Reading a series of minibinder edits against an acyl carrier protein

The target was an acyl carrier protein from Verminephrobacter aporrectodeae, a member of the family of small proteins that ferry growing acyl chains between enzymes. Its site was a mostly helical surface, with exposed hydrophobic side chains bordered by polar and acidic ones.

Target sequence: MTQSANYLAEVRTLIAKLTDNFVDSSTVMPETSLSALGVDSLTTVNLMVSLAETADVDLEDYFDEIETPATVGDLCRIAGLFADGKASSSCT

Starting minibinder, 71 residues: QHFSRRTQRMIMRTLRHMVRRVLRRLRRRRHHHHLSAEQEETIERSEAAIAILDEGNATDDQLAEIAAILN

Modelled complex:
């Protein structure tokens, strides 16, 4: 049985964790700018690394497919990309 | 924040890739166009950042400065 992950919920939780709960996750929407949340570029990279670890994929395999995310929705898209890559590898 | 050494290495590898992408795009544009002073400065910052990342001993302050190139 397979269910879609709620990437927004995962991304909200991770942002709150990596900002030491400075960011109120309930205010985070997909269109929300990471810079408007006070998330700098280094923390953004930390988020990407953490998403790849959670999905159990190698981030280096995705370097050519991703740009620096600017919004929360960009992070959700990246999380979905990792989930799709993991699912494809296990279908063989 | 307390990240493992493995996590810190992944952060540095990721930064290196992203900065190299910025650098390649600016060098490609420079081939066909004059760049602004700001764009030339970004090339210099990117080259210095890659050298620091290649040494493998970047401080947290250096990583923050390097990540600012991506803004």
């Amino acid at each position: 049985m397979t269910q879609s992950a709620n990437y927004l919920a995962e991304v909200r939780t991770l942002i709150a964790k990596l900002t030491d709960n400075f960011v109120d996750s309930s205010t985070v929407m997909p269109e929300t700018s990471l810079s408007a949340l006070g998330v700098d570029s280094l923390t953004t990279v930390n988020l990407m690394v953490s998403l790849a670890e959670t999905a159990d994929v190698d981030l280096e395999d995705y370097f050519d497919e991703i740009e620096t995310p600017a919004t929360v929705g960009d992070l959700c898209r990246i999380a979905g990309l990792f989930a799709d890559g993991k699912a494809s590898s296990s279908c063989t | 924040q307390h990240f493992s050494r493995r996590t810190q290495r992944m952060i540095m590898r990721t930064l290196r890739h992203m900065v190299r992408r910025v650098l390649r795009r600016l060098r490609r544009r420079r081939h066909h166009h004059h760049l602004s002073a700001e764009q030339e400065e970004t090339i210099e910052r990117s080259e210095a950042a890659i050298a620091i990342l290649d040494e493998g001993n970047a401080t947290d302050d250096q990583l923050a400065e390097i990540a600012a190139i991506l803004n």

On the target, Leu42, Val45, Met48, Val49, Leu59 and Phe63 formed the greasy part of the site, with Ser41, Asn46, Ser50, Glu53, Glu60 and the loop from Ile66 to Thr68 around it. The binder laid its first helix across this surface and brought its third helix up to the target's Ser41 and Leu42. All structures and binding outcomes here were computed, and none was measured in an assay. Each trial made one edit to the running best, initially the starting design.

The first trial was T7G. The binder's Thr7, in its first helix, had hydrogen bonded to the target's Glu53. The edit likely left complex formation unaffected, and it was not kept. Glycine only grazed the target's Val49, which suggested that the threonine's hydrogen bond had been worth little.

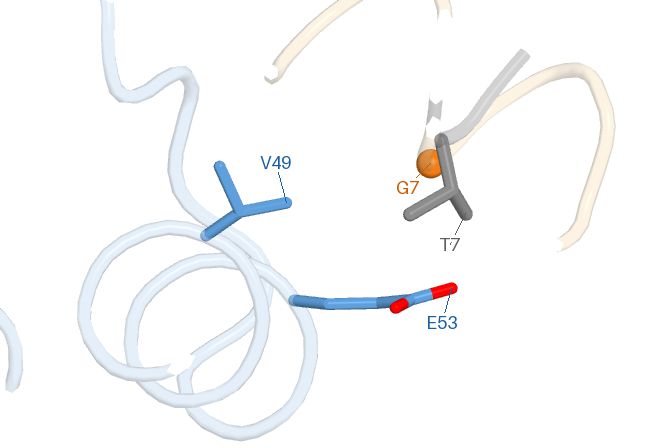
T7G beside the target's Val49 and Glu53, with the old side chain gray, the new one orange and target residues blue. Throughout, dashed lines are the polar contacts of just the one model drawn; the text goes by what most predictions agree on, which may be fewer bonds.

Next came I11V, a turn along the same helix, where the binder's Ile11 rested against the target's Val45 and Asn46. The variant's engagement with the target likely remained steady. Valine kept both neighbors and added the target's Val49, so either branched hydrophobic residue seemed adequate. Ile11 stayed.

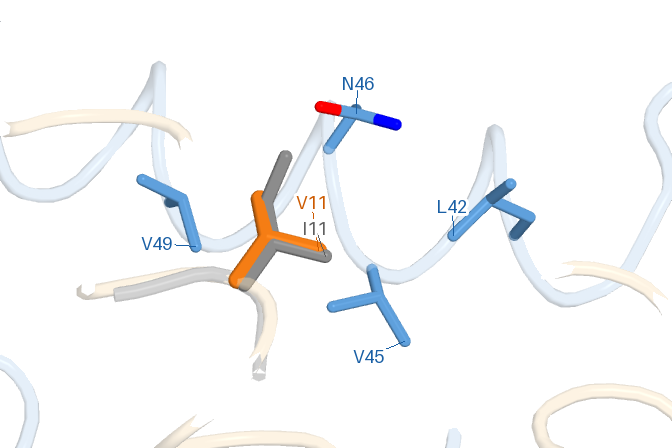
I11V with the target's Leu42, Val45, Asn46 and Val49.

N71H changed the binder's C-terminal residue, whose asparagine had hydrogen bonded to the target's Ser41. The variant behaved in the model as a binder equivalent to the running best and was set aside. Histidine merely brushed that serine, and the binder's Thr7 lost its bond to the target's Glu53. Neither hydrogen bond appeared essential.

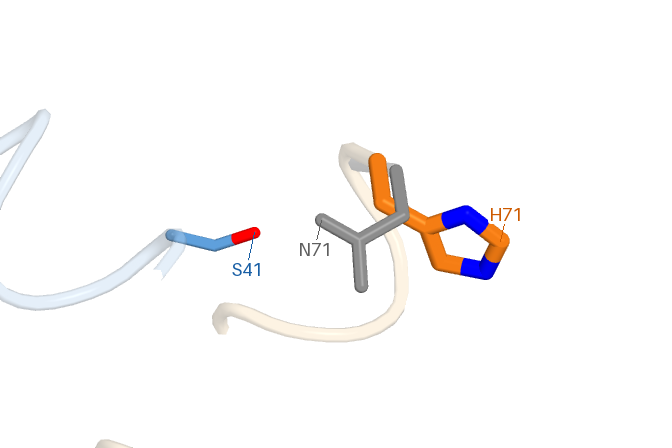
N71H near the target's Ser41.

N71Y replaced the same asparagine, the partner of the target's Ser41, with tyrosine. Introducing it left predicted affinity about unchanged, so it was not adopted. The ring lay against the target's Ser41 and Thr68, and the tyrosine hydrogen bonded to the backbone of target Pro69. The binder's Phe3 also reached the target's Leu42, while binder Thr7 again lost its hydrogen bond. Extra contact at a presumably mobile chain end brought no net benefit.

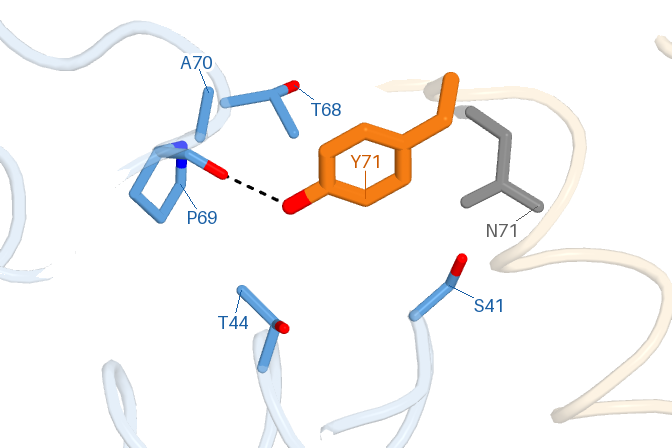
N71Y with the target's Ser41, Thr68 and Pro69.

M10L returned to the first helix, where the binder's Met10 leaned on the target's Val49. According to the prediction, it made the binder no better or worse at holding the target. Leucine still covered that valine and also touched the target's Glu53, probably doing much the same hydrophobic job. Met10 remained.

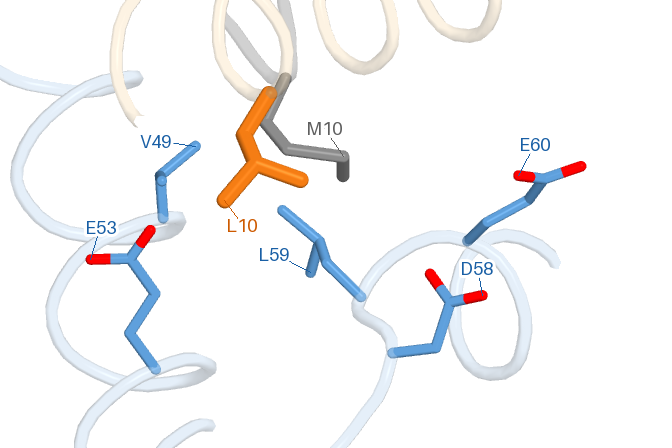
M10L with the target's Val49, Glu53 and Leu59.

R21L replaced a first-helix arginine that hydrogen bonded to the backbone of the target's Phe63 and Ile66 and lay along target Glu67, forming a salt bridge with it. The computed verdict was neutral, and Arg21 stayed. Leucine retained only the packing against that glutamate, and the binder's Ile11 slipped off the target's Asn46. The arginine's polar bonds may have done little more than repay the cost of shedding water.

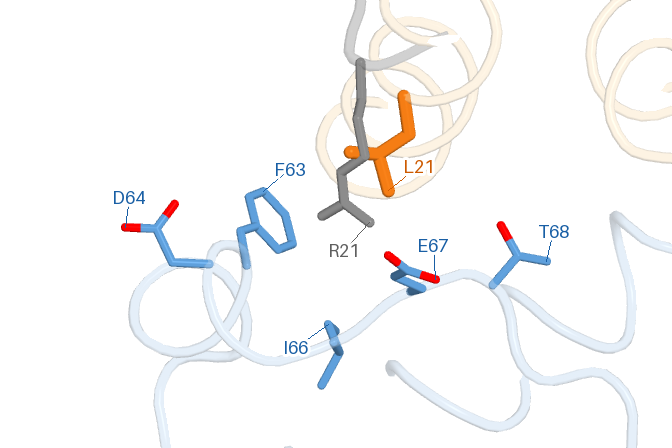
R21L with the target's Phe63, Ile66 and Glu67.

N71P put proline in place of the binder's terminal asparagine, still bonded to the target's Ser41. This edit likely favored complex formation, and it became the running best. Proline made only glancing contact with the target's Thr68, so the contacts did not explain the gain. Its ring may have restrained the chain end in a way that asparagine, histidine and tyrosine could not.

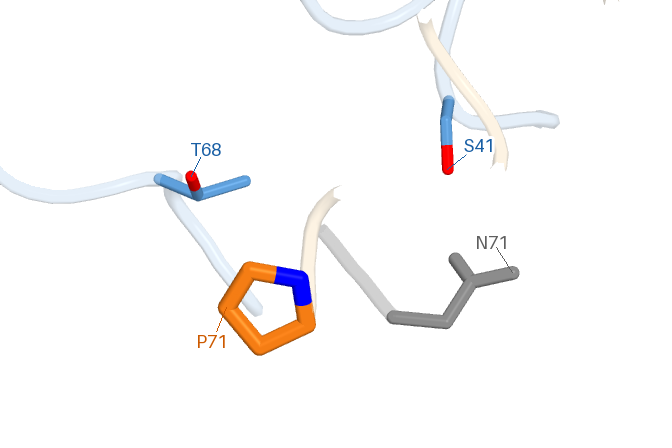
N71P near the target's Ser41 and Thr68.

R21P was made on that new background, where the binder's Arg21 still bonded to the backbone of the target's Phe63 and Ile66 and paired with target Glu67. The variant's engagement with the target likely faded, and it was dropped. Proline found no lasting contact. The binder's His17 gained a bond to the backbone of target Phe63, but binder Arg25 lost its salt bridge to target Glu67. Since leucine had been tolerated without the arginine's polar bonds, the likelier problem was proline distorting the helix or leaving the target's loop uncovered.

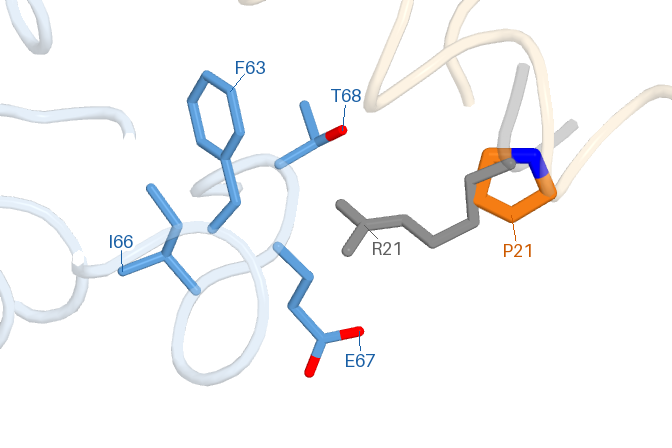
R21P with the target's Phe63, Ile66 and Glu67.

T7R swapped the binder's Thr7, with its hydrogen bond to the target's Glu53, for arginine. The variant behaved as an improved binder in the prediction and was carried forward alongside N71P. Arginine formed a salt bridge with that glutamate, hydrogen bonded to the target's Asn46 and Ser50, and lay across target Val49. The fit made chemical sense, since a long aliphatic stem could cover the valine while the charged tip reached the polar rim.

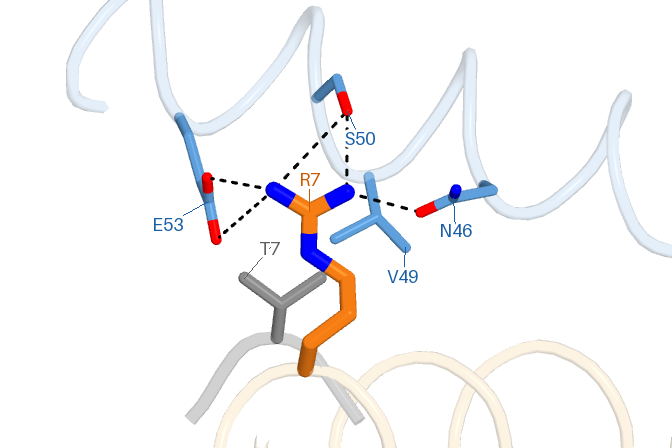
T7R with the target's Asn46, Val49, Ser50 and Glu53.

R7N then exchanged that arginine, which spanned the target's Asn46, Val49, Ser50 and Glu53, for asparagine. Introducing it decreased predicted affinity, so Arg7 was retained. Asparagine touched the valine and hydrogen bonded to the glutamate, and the binder's Ile11 picked up the valine too, but the salt bridge and the bonds to target Asn46 and Ser50 were gone. Like threonine, it was probably too short, and it lacked the charge.

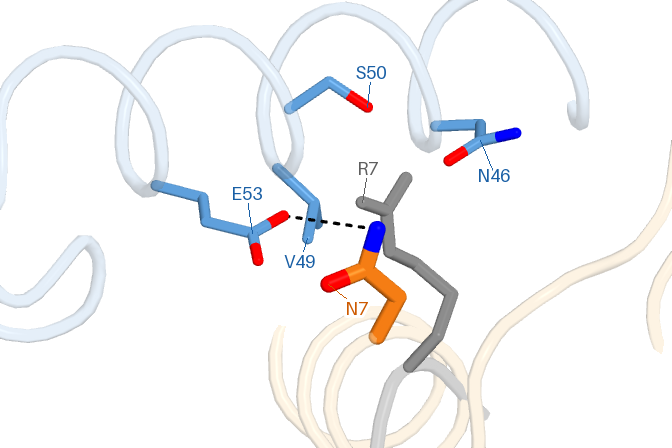
R7N with the target's Asn46, Val49, Ser50 and Glu53.

F3V altered the binder's N-terminal loop, where Phe3 sat against the target's Leu42 and Asn46. According to the prediction, it made the binder worse at holding the target, and it was discarded. Valine made no consistent contact, and the binder's Ile11 lost the target's Asn46. New contacts from binder Met10 to target Leu59 and from binder His17 to the backbone of target Phe63 did not compensate. A large side chain seemed necessary to reach the surface from this loop.

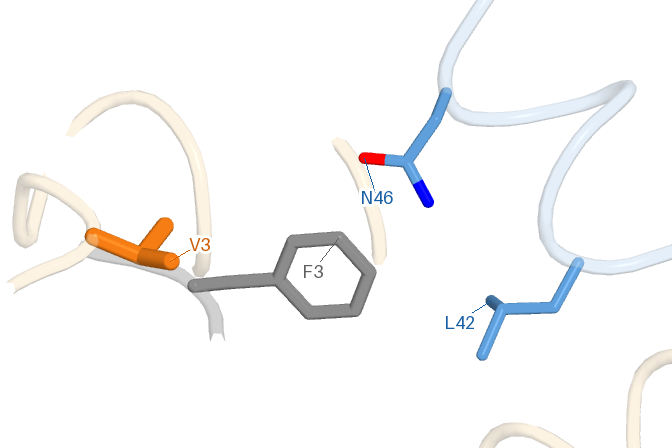
F3V with the target's Leu42 and Asn46.

A64F moved to the third helix, where the binder's Ala64 only skimmed the target's Leu42. The predicted verdict was neutral, and alanine stayed. Phenylalanine settled against the target's Asp40 and Leu42. There was apparently room for a ring, though any benefit from covering the leucine may have been offset by crowding a charged aspartate.

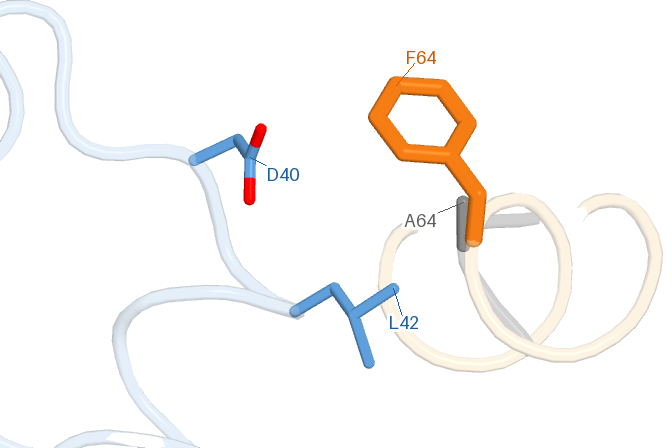
A64F with the target's Asp40 and Leu42.

R7K put lysine in place of the binder's Arg7, which contacted the target's Asn46, Val49, Ser50 and Glu53. It likely left complex formation unaffected, and arginine was kept. Lysine reproduced all those interactions, salt bridge included, while the binder's Leu15 touched the target's Val45. Together with the asparagine result, this pointed to length and positive charge as the useful features.

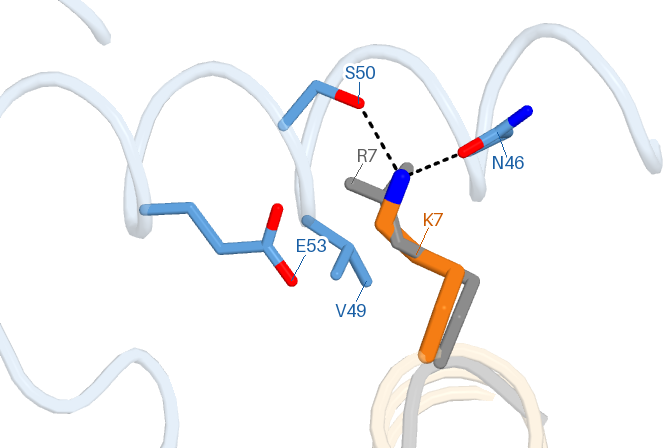
R7K with the target's Asn46, Val49, Ser50 and Glu53.

H17L edited a first-helix histidine resting on the target's Phe63. The variant's engagement with the target likely intensified, and the edit joined T7R and N71P in the running best. Leucine nestled against the target's Glu60 and Phe63. The binder's Met18 gained the target's Val45 and Phe63, and binder Leu15 gained that valine too. Meanwhile binder Ile11 left the valine, binder Thr14 left the phenylalanine, and binder Arg21 lost its salt bridge. A nonpolar side chain probably suited the exposed aromatic ring better than histidine, though the repacking could also have contributed.

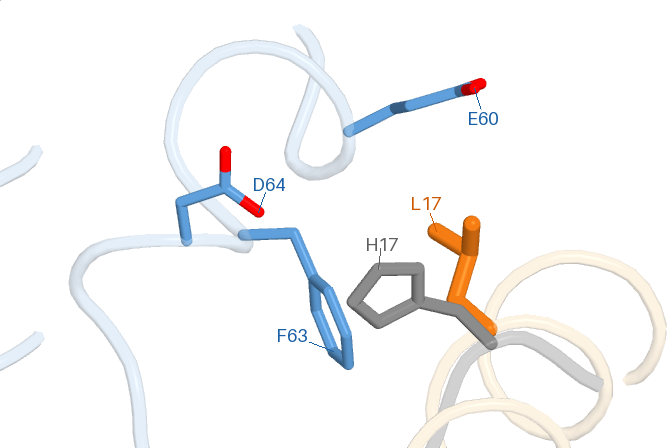
H17L with the target's Glu60 and Phe63.

L17P replaced that leucine, which touched the target's Glu60 and Phe63, with proline. The variant was predicted to behave as a binder equivalent to the running best, and Leu17 stayed. Proline kept only the phenylalanine. The binder's Ile11 gained the target's Leu42 and binder Arg21 recovered its salt bridge, while binder Met18 lost the target's Val45. Proline usually strains a helix, so this tolerance was surprising, but its compact nonpolar ring may have covered the phenylalanine well enough.

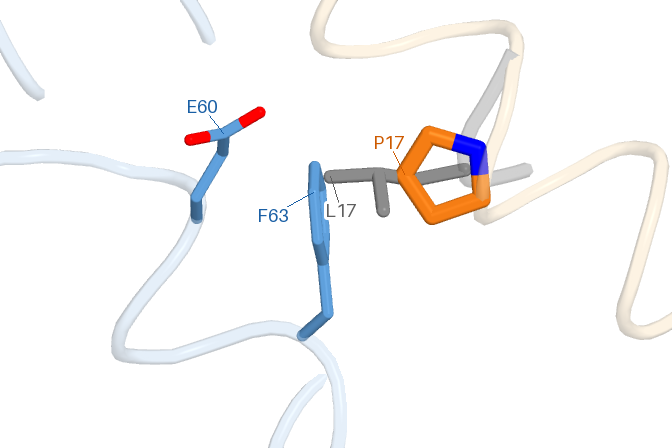
L17P with the target's Glu60 and Phe63.

A67R changed a third-helix alanine tucked against the target's Ser41 and Leu42. Introducing it sharply decreased predicted affinity, and it was rejected. Arginine kept only the leucine, which the binder's Leu63 no longer touched, and binder Arg7 came off the target's Val49. Regained contacts from binder Ile11 to target Val45 and binder Arg21 to target Glu67 did not rescue it. Most likely the bulky, charged side chain pried apart a close approach between helices.

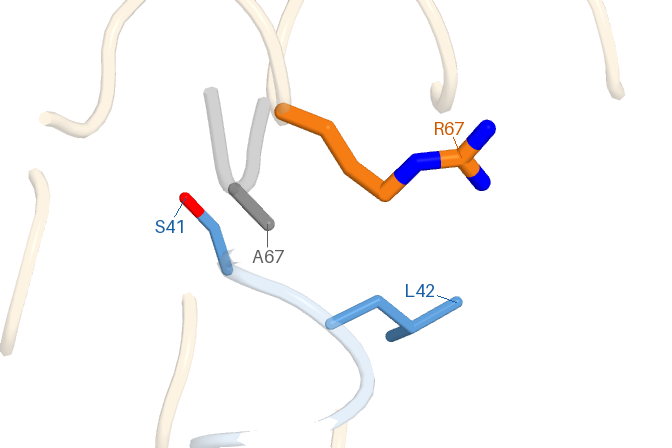
A67R with the target's Ser41 and Leu42.

Q1W put tryptophan at the binder's N terminus, where glutamine had made no persistent contact with the target. According to the prediction, it made the binder worse at holding the target, so Gln1 stayed. Tryptophan just grazed the target's Thr43, and the contacts offered no clear reason for the loss.

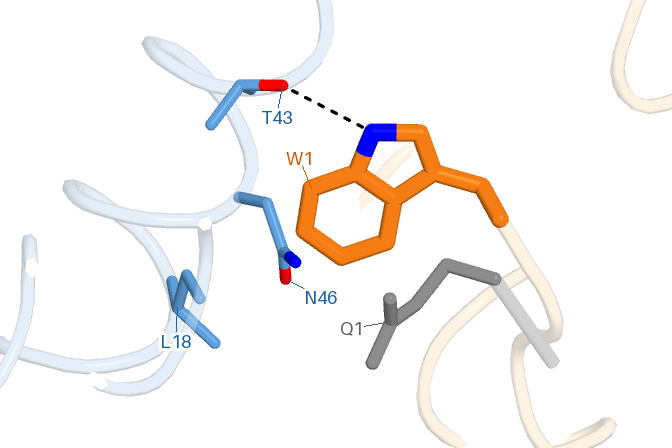
Q1W near the target's Leu18, Thr43 and Asn46.

L17F exchanged the binder's Leu17, against the target's Glu60 and Phe63, for phenylalanine. The computed verdict was a loss, and leucine was retained. The new ring touched the target's Phe63 and Asp64. The changes around the binder's Ile11, Thr14, Leu15, Met18 and Arg21 that had accompanied H17L all reversed. Histidine and phenylalanine thus both fared worse than leucine, hinting that flat aromatic rings fitted less well here than aliphatic side chains.

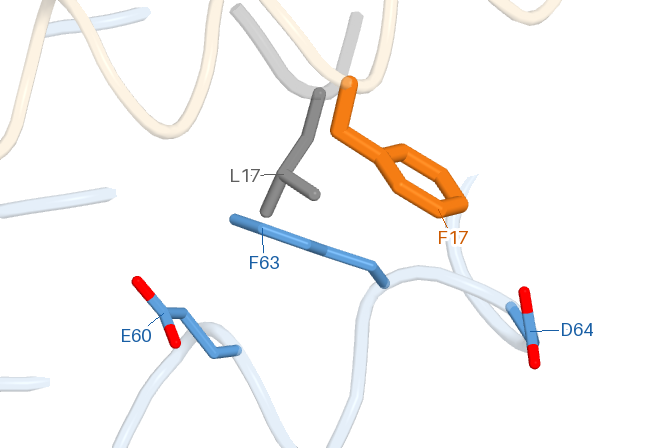
L17F with the target's Glu60, Phe63 and Asp64.

The overall best carried T7R, H17L and N71P. It was predicted to bind far better than the starting design, and its interface was modelled with confidence.

Final sequence: QHFSRRRQRMIMRTLRLMVRRVLRRLRRRRHHHHLSAEQEETIERSEAAIAILDEGNATDDQLAEIAAILP

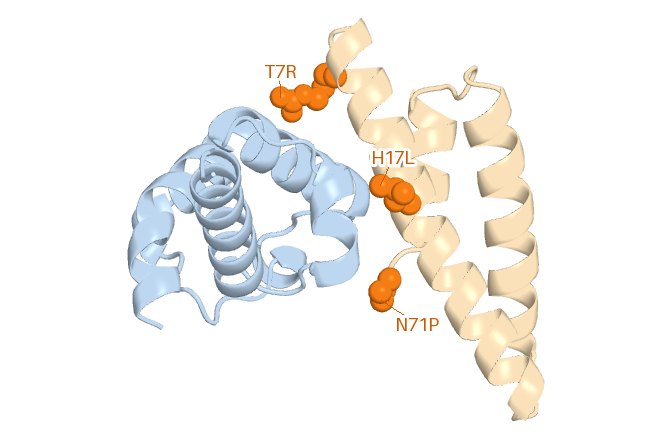
The whole final complex, with the target pale blue, the binder pale orange and side chains that differ from the start as orange spheres.

For this target, the predictions favored a helix covering the hydrophobic strip from Val45 and Val49 to Phe63. The binder's Met10, Thr14, Leu15, Leu17 and Met18 supplied that cover, while binder Phe3 and Ile11 met the target's Asn46. Binder position 7 did best with a long positive side chain, arginine or lysine, reaching the target's Asn46, Ser50 and Glu53. Position 17 preferred leucine, or even proline, to an aromatic ring, and position 3 preferred phenylalanine to valine. Positions 10 and 11 accepted conservative hydrophobic swaps. The binder's Arg13 and Arg25 paired with the target's Glu60 and Glu67, though neither arginine was tested, and binder Arg21 could give way to leucine.

On the third helix, the binder's Leu63, Ala64 and Ala67 gathered around the target's Leu42. The predictions favored keeping position 67 small and ending the chain with proline. They argued against arginine at binder position 67 above all, and also against proline at 21, short neutral residues at 7 and tryptophan at 1. Added bulk at 64 or 71 made new contacts without improving predicted binding.